The binder covered a largely hydrophobic surface on a nuclear transport factor 2 family protein from Pseudonocardiaceae. Target helices supplied leucine, methionine and phenylalanine side chains, with polar residues around them and strands alongside. All structures and binding effects described here were computed, and none was measured in a laboratory.

Target sequence: MQTSTEVAVEYLRRFASRDFAGALALTADDATYRSADGAEHGKEATAQLYGMLATLFTDLRVDVLGTTAEGARVAVEAVVEGSLTNGGHYRNSVHYLFVVDGGRITSTREYCDTKPAEAFFQAAQG

Starting binder sequence: SDEEDEELIEKLKELAKTNPIARAFYEFYLKAGEKATLNFFKEFSKDPKDPEEAAEKFVRFALLLV

Co-folded model of the target and the binder:
């Protein structure tokens, strides 16, 4: 049986491999995904957004720096980095909070600086 | 309408030739198809007939969920 921490880290490993469908397969059908700006998305909308990410990055890496877990809640400290298709570079320190129930992720929440998300627009405007 | 939808995709294609933001969105269209792309226009764009605004929201929303 995988621990909640193992499920959360495997999600991020699949995400970093740009195996977005595989990452989402670890989540419940009614899972919620909260982006850094506070917007909340369902699984279908998140799959579409991940499809967009596939067109924006030429490479993507997630370096897990540490995890803390209590019950169903798993906090993951990570650095996310990648090259963008327009020549820009994305790098951010991201804190993920996962809730895992019955071996499936039911909630993901991202906490990070939103300024790095502008890198693509800054490169495009130059 | 089907005619308006075709015009939106054609405008996006033309814009993608010179606009890297629109190019990323057009590449999503090529992979995900017309239905998914038009649904995004309707759900997230303030003006669903403006492909440049839609492309900017597409990229911004995607990068906020990294």
């Amino acid at each position: 049986m995988q621990t909640s921490t193992e499920v959360a880290v495997e999600y991020l490993r699949r995400f970093a491999s740009r195996d977005f469908a595989g990452a989402l397969a670890l989540t419940a059908d009614d899972a919620t995904y909260r982006s850094a700006d506070g917007a909340e998305h369902g699984k279908e909308a998140t799959a579409q957004l991940y499809g967009m990410l596939a067109t924006l990055f030429t490479d993507l890496r997630v370096d897990v720096l540490g995890t803390t877990a209590e019950g169903a809640r798993v906090a993951v400290e990570a650095v996310v980095e990648g090259s963008l298709t327009n020549g820009g570079h994305y790098r951010n320190s991201v804190h993920y909070l996962f809730v895992v129930d019955g071996g499936r992720i039911t909630s993901t929440r991202e906490y990070c600086d939103t300024k790095p998300a502008e890198a693509f627009f800054q490169a495009a405007q130059g | 309408s089907d005619e308006e939808d075709e015009e939106l995709i054609e405008k996006l294609k033309e814009l993608a030739k010179t606009n890297p933001i629109a190019r990323a969105f057009y590449e999503f269209y090529l992979k995900a198809g017309e239905k998914a792309t038009l649904n995004f226009f309707k759900e997230f764009s303030k003006d669903p007939k403006d492909p440049e605004e839609a492309a900017e929201k597409f990229v911004r929303f995607a990068l906020l969920l990294v």

The starting binder met this surface with helix 2, helix 4 and its terminal residue. Substitutions always refer to the binder.

The first variant combined A24L and F28L in helix 2 with E56Q in helix 4, and predicted binding was weaker. Originally, Ala24 made a backbone hydrogen bond to target Thr55, Phe28 lay against target Gly51 and Met52, and Glu56 touched target Phe121. The variant could not be placed reliably, so the cause stayed unclear.

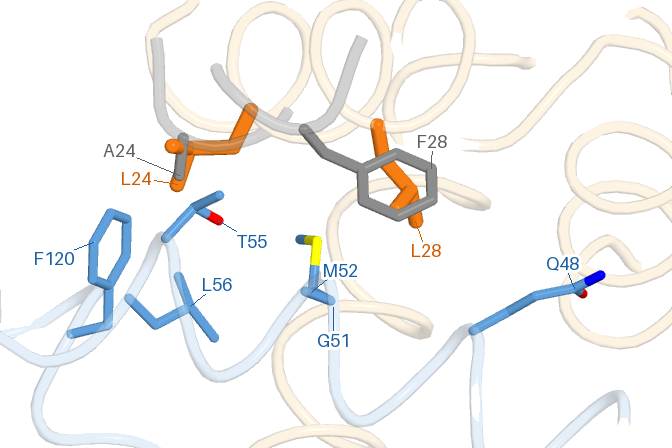
A24L and F28L near target Met52 and Thr55, with old side chains gray, new ones orange and target residues blue. Only one of the repeated predictions is pictured each time, with dashes for its possible hydrogen bonds; the discussion ignores those that don't recur across predictions.

K31E in helix 2, with F61Q and L65M in helix 4, gave a predicted gain. Where Phe61 had only grazed target Leu49, Gln61 packed there and hydrogen-bonded to target Ser35 and His41, suggesting that an amide suited this polar edge. The flexible Met65 kept the leucine's contacts and added target His41. Glu31 made no lasting contact, and Leu64 lost its backbone bond to target Ala36. All three substitutions were carried forward.

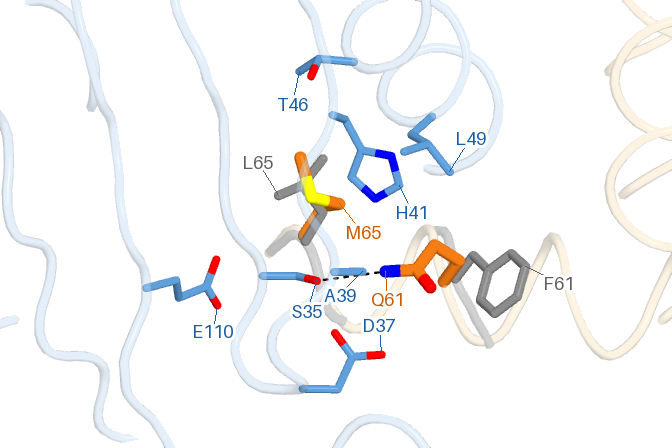
L65M and F61Q beside target Ser35, His41 and Leu49.

P20E and F25M, both in helix 2, left predicted binding essentially unchanged. Glu20 hydrogen-bonded to target Asn86, which proline had scarcely reached, and Met25 lay on target Met52 as phenylalanine had. Neither was retained.

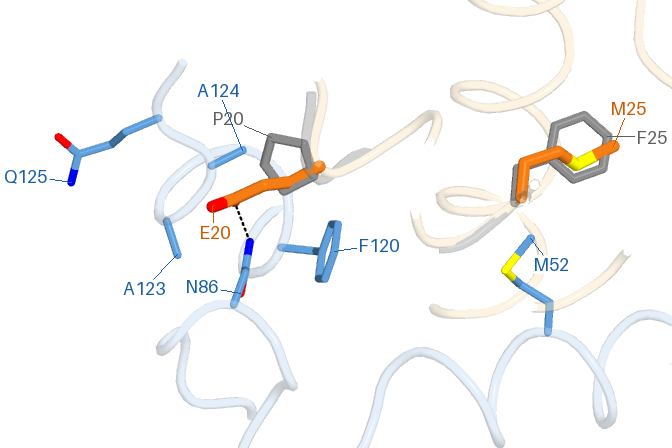
P20E and F25M with target Met52, Asn86 and Phe120.

Pairing F28Q with R60I in helix 4 produced a large predicted loss. Phe28 had covered target Gln48, Gly51 and Met52, while Arg60 formed a salt bridge with target Glu118. No dependable complex emerged, but removing the ring, the charge or both could have been responsible.

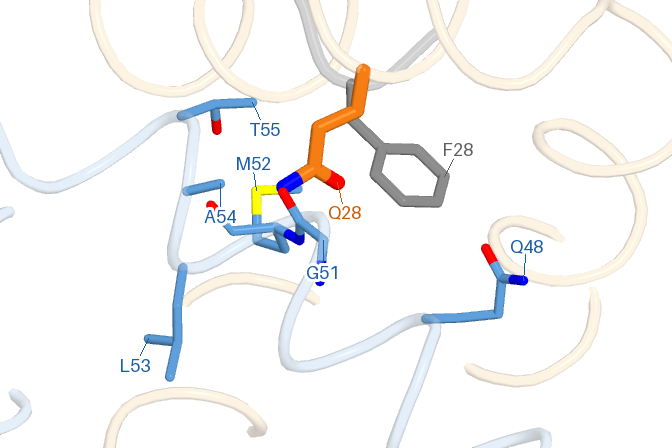
F28Q laid onto the earlier design's pose, near target Gln48, Gly51 and Met52.

The predicted effect of A24E, F28A and the helix 4 substitution F58Y was negative. Ala28 was too short to keep the ring's contacts, and Tyr58 held target Leu49 and Met52 but lost Gln48. Glu24 exchanged the bond to target Thr55 for one to Thr85 and touched Phe120, apparently too little to offset the lost packing.

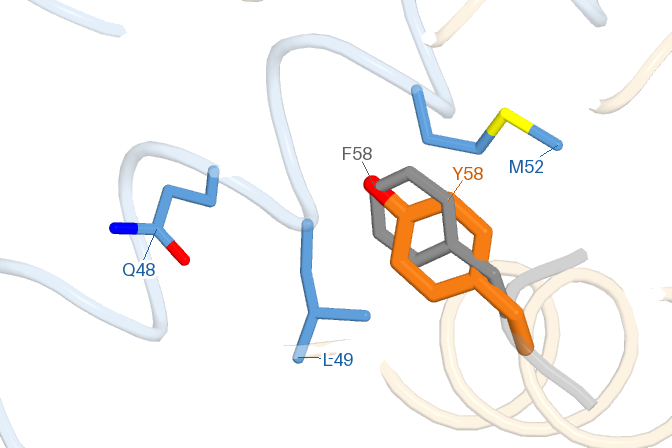
F58Y beside target Gln48, Leu49 and Met52.

With F28W, Q61H and L63K, predicted binding was much weaker. Leu63, in helix 4, had rested among target Leu56, Phe57 and Ala117, where a charge would probably be costly. The Phe28 and Gln61 contacts were also at stake, and the variant's position was too uncertain to separate these explanations.

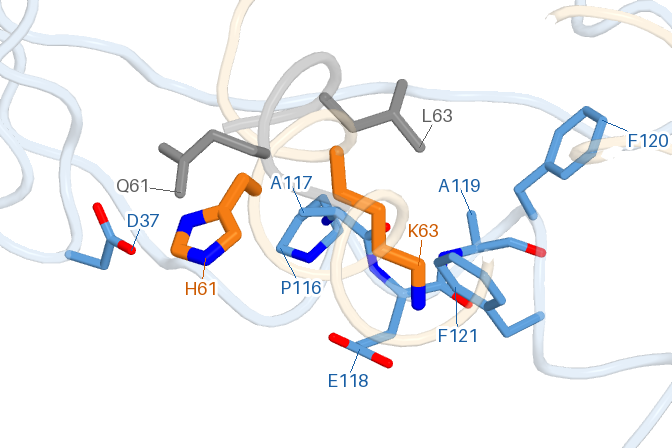
L63K and Q61H laid onto the earlier design's pose, with target Asp37, Ala117 and Phe120.

E56M, V59P and Q61W, all in helix 4, brought a large predicted loss. Glu56 had touched target Phe121, and Val59 had fitted among target Met52, Leu56, Phe120 and Phe121. No reliable arrangement was found. Proline may have disrupted the helix, and tryptophan could not reproduce the amide of Gln61.

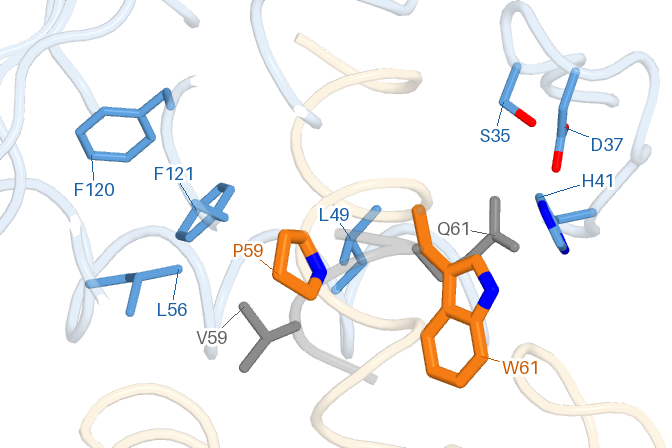
Q61W and V59P with target Ser35, His41, Leu56 and Phe121.

P20E, I21A and L30K in helix 2 made predicted binding stronger. Glu20 bonded to target Asn86, Ala21 gave up most of the isoleucine's packing on target Phe120 and Phe121, and position 30 remained out of contact. Elsewhere, binder Thr37 gained a hydrogen bond to target Gln48, and binder Phe40 reached target Leu49. Since P20E had not helped alongside F25M, a subtle reseating may have mattered more than its bond. This became the best design so far.

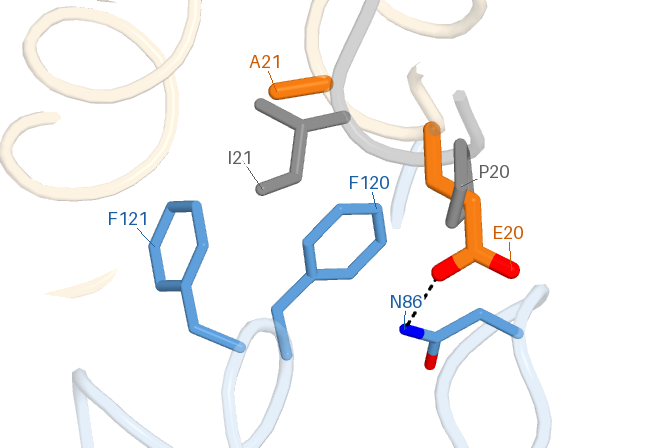
P20E and I21A near target Asn86, Phe120 and Phe121.

A large predicted loss followed A24S, Q61W and A62F. Ala24 had only brushed the target, Gln61 had bonded to target Ser35, and Ala62 had nestled against target Leu49, Met52 and Leu53. The added rings may have crowded helix 4 away, although no trustworthy placement was available to show this.

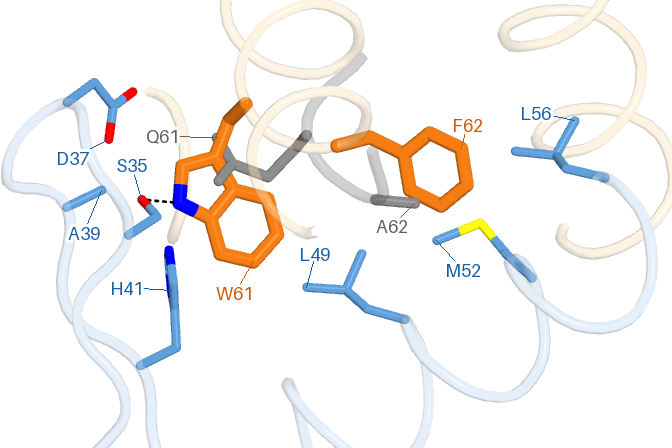
Q61W and A62F near target Ser35, Leu49 and Met52.

For R23K and A24F in helix 2, together with V59L, the predicted effect was strongly negative. Position 23 stayed clear of the target, while Phe24 spread across target Met52, Thr55, Leu56, Asn86 and Phe120. However, Leu59 and Glu20 lost target Phe120, and Phe28 lost target Met52, so the extra bulk seemed to displace existing packing.

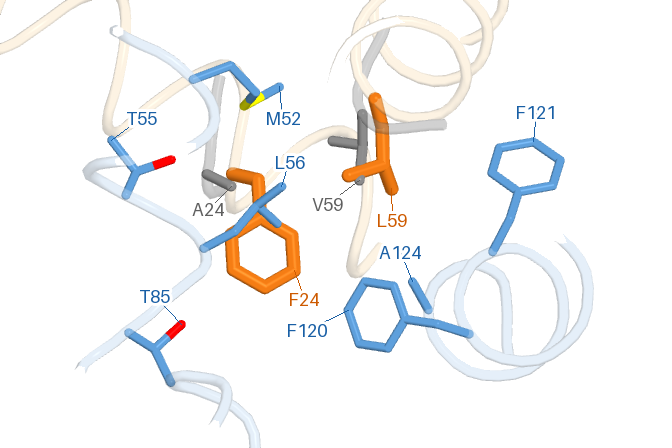
A24F and V59L among target Met52, Leu56, Phe120 and Phe121.

A36E and E43K in helix 3 yielded a predicted gain and were kept. The contacts did not readily explain it. Ala36 had skimmed target Gln48, whereas Glu36 sat near the like charge of target Glu44, and position 43 remained uninvolved. Binder Phe58 did pick up packing on target Gln48.

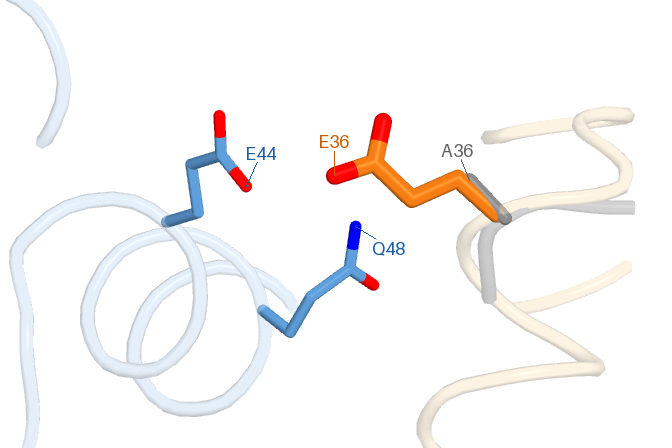
A36E beside target Glu44 and Gln48.

Predicted binding weakened with F40H in helix 3, R60E and M65I. His40 lost the phenylalanine's packing on target Ala45 and Leu49, and Glu60 could not pair with target Glu118. The branched Ile65 reached target Tyr33 but left Ser35 and His41, while Gln61 lost its bond to target Ser35. Any of these changes could have contributed.

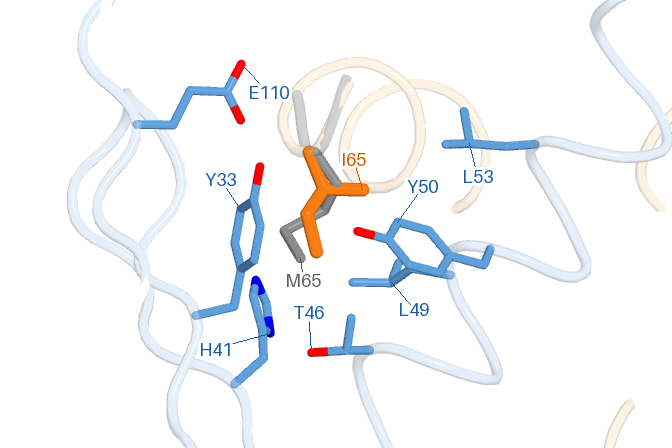
M65I with target Tyr33, His41, Thr46 and Tyr50.

E20D, E36R and L63N had a neutral predicted effect and were not adopted. Asp20 preserved the bond to target Asn86, and Arg36 replaced a like-charge pairing with a salt bridge to target Glu44. Asn63 bonded to the backbone of target Ala117 but abandoned Leu56 and Phe57. The polar gains may have balanced the hydrophobic losses.

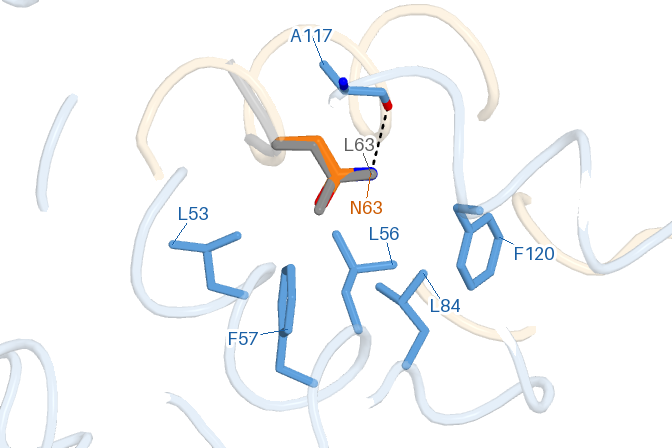
L63N near target Leu56, Phe57 and Ala117.

F28W with R60H resulted in a predicted loss. Trp28 retained target Gly51 and Met52 and hydrogen-bonded to Gln48. His60 kept packing on target Phe121 but lacked the arginine's salt bridge to Glu118, a plausible cause given that the new ring at position 28 preserved much of the old packing.

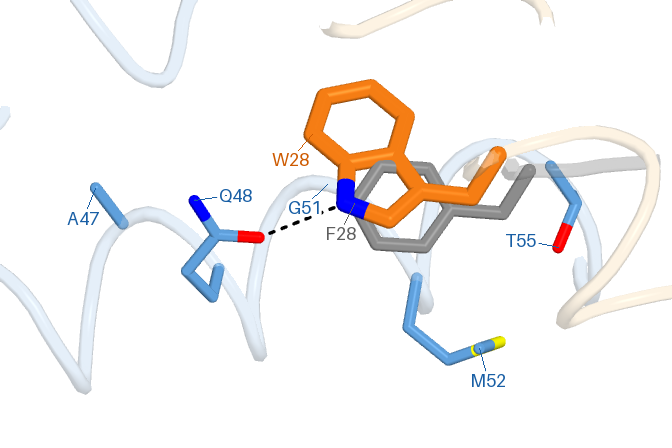
F28W beside target Gln48, Gly51 and Met52.

The predicted effect of E20P, with N39K and V40 replacing Phe40 through F40V in helix 3, was positive. Lys39 formed a salt bridge with target Glu44, where asparagine had made no sustained contact. The restored Pro20 kept target Phe120 but gave up Asn86, and Val40 touched only target Gln48. Binder Val66 also reached target Phe15. The new charge pair may have outweighed the lost contacts, and the variant became the best design so far.

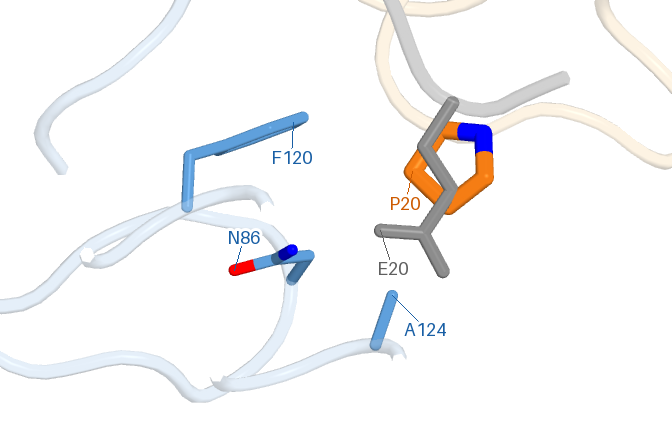
E20P near target Asn86, Phe120 and Ala124.

P20Y and L63F made predicted binding weaker. Tyr20 left target Phe120 for Leu56, Asn86 and Ala124, and bonded to Thr85. Phe63 kept target Leu56 and Phe57 but traded Ala117 for Leu84 and Phe121. Binder Val59 and Leu64 both lost packing, suggesting that the larger rings unsettled their neighbors.

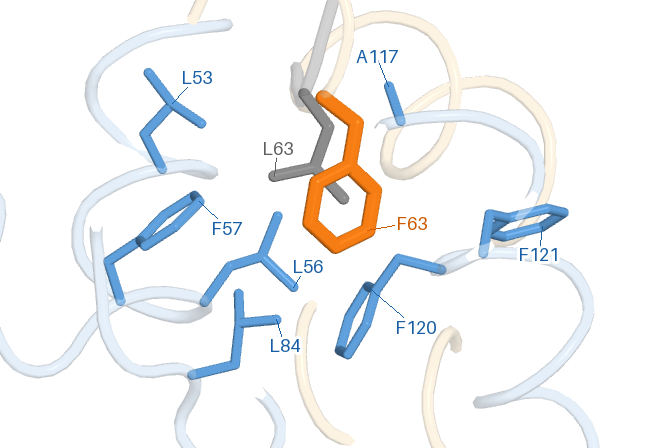
L63F among target Leu56, Phe57, Leu84 and Phe121.

A21Y, L64R at the end of helix 4 and the terminal V66Y caused a large predicted loss. Tyr21 packed on target Phe121, which alanine had only grazed, and Arg64 gained a salt bridge to target Asp37 but lost Ala117. Tyr66 met the same pocket residues as valine. Binder Pro20 and Ala24 lost their hold, perhaps because the added bulk shifted helix 2.

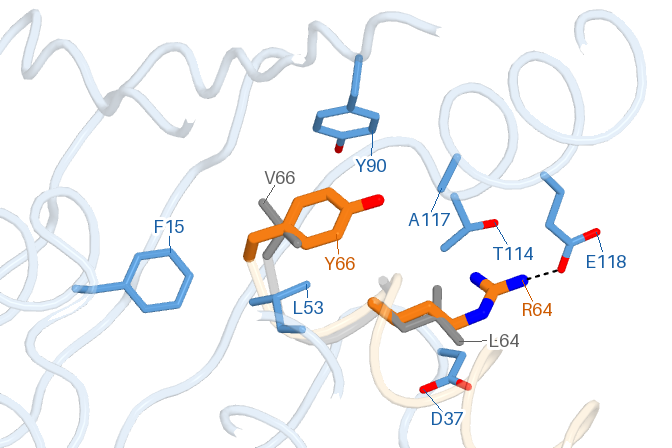
V66Y and L64R with target Phe15, Asp37, Leu53 and Tyr90.

The best design overall came from the E20P, N39K and F40V variant, with much stronger predicted binding than the start and a confidently modelled interface. It carried I21A, L30K, K31E, A36E, N39K, F40V, E43K, F61Q and L65M.

Final binder sequence: SDEEDEELIEKLKELAKTNPAARAFYEFYKEAGEKETLKVFKKFSKDPKDPEEAAEKFVRQALLMV

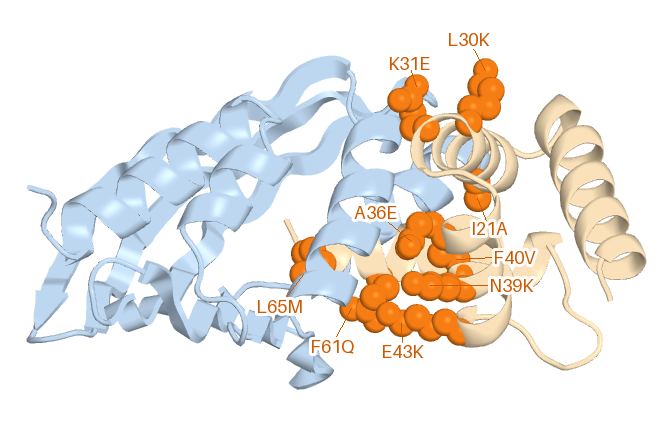
The final complex, with the target pale blue, the binder pale orange and side chains that differ from the start as orange spheres.

Because substitutions came in groups, the preferences of individual positions remained inferences. The predictions favored compact hydrophobic residues along helix 4 and the terminus: Val59, Ala62, Leu63 and Leu64 against the target's helices, and Val66 among target Phe15, Leu53, Phe57, Val80 and Tyr90. They also favored phenylalanine at binder positions 28 and 58, flexible Met65 by target Tyr50, and small residues at 21 and 24. At the polar margins, they favored Gln61 toward target Ser35, Arg60 toward target Glu118 and Lys39 toward target Glu44. They argued against bulky rings in the close-fitting positions, proline within helix 4, lysine at position 63 and removal of Arg60.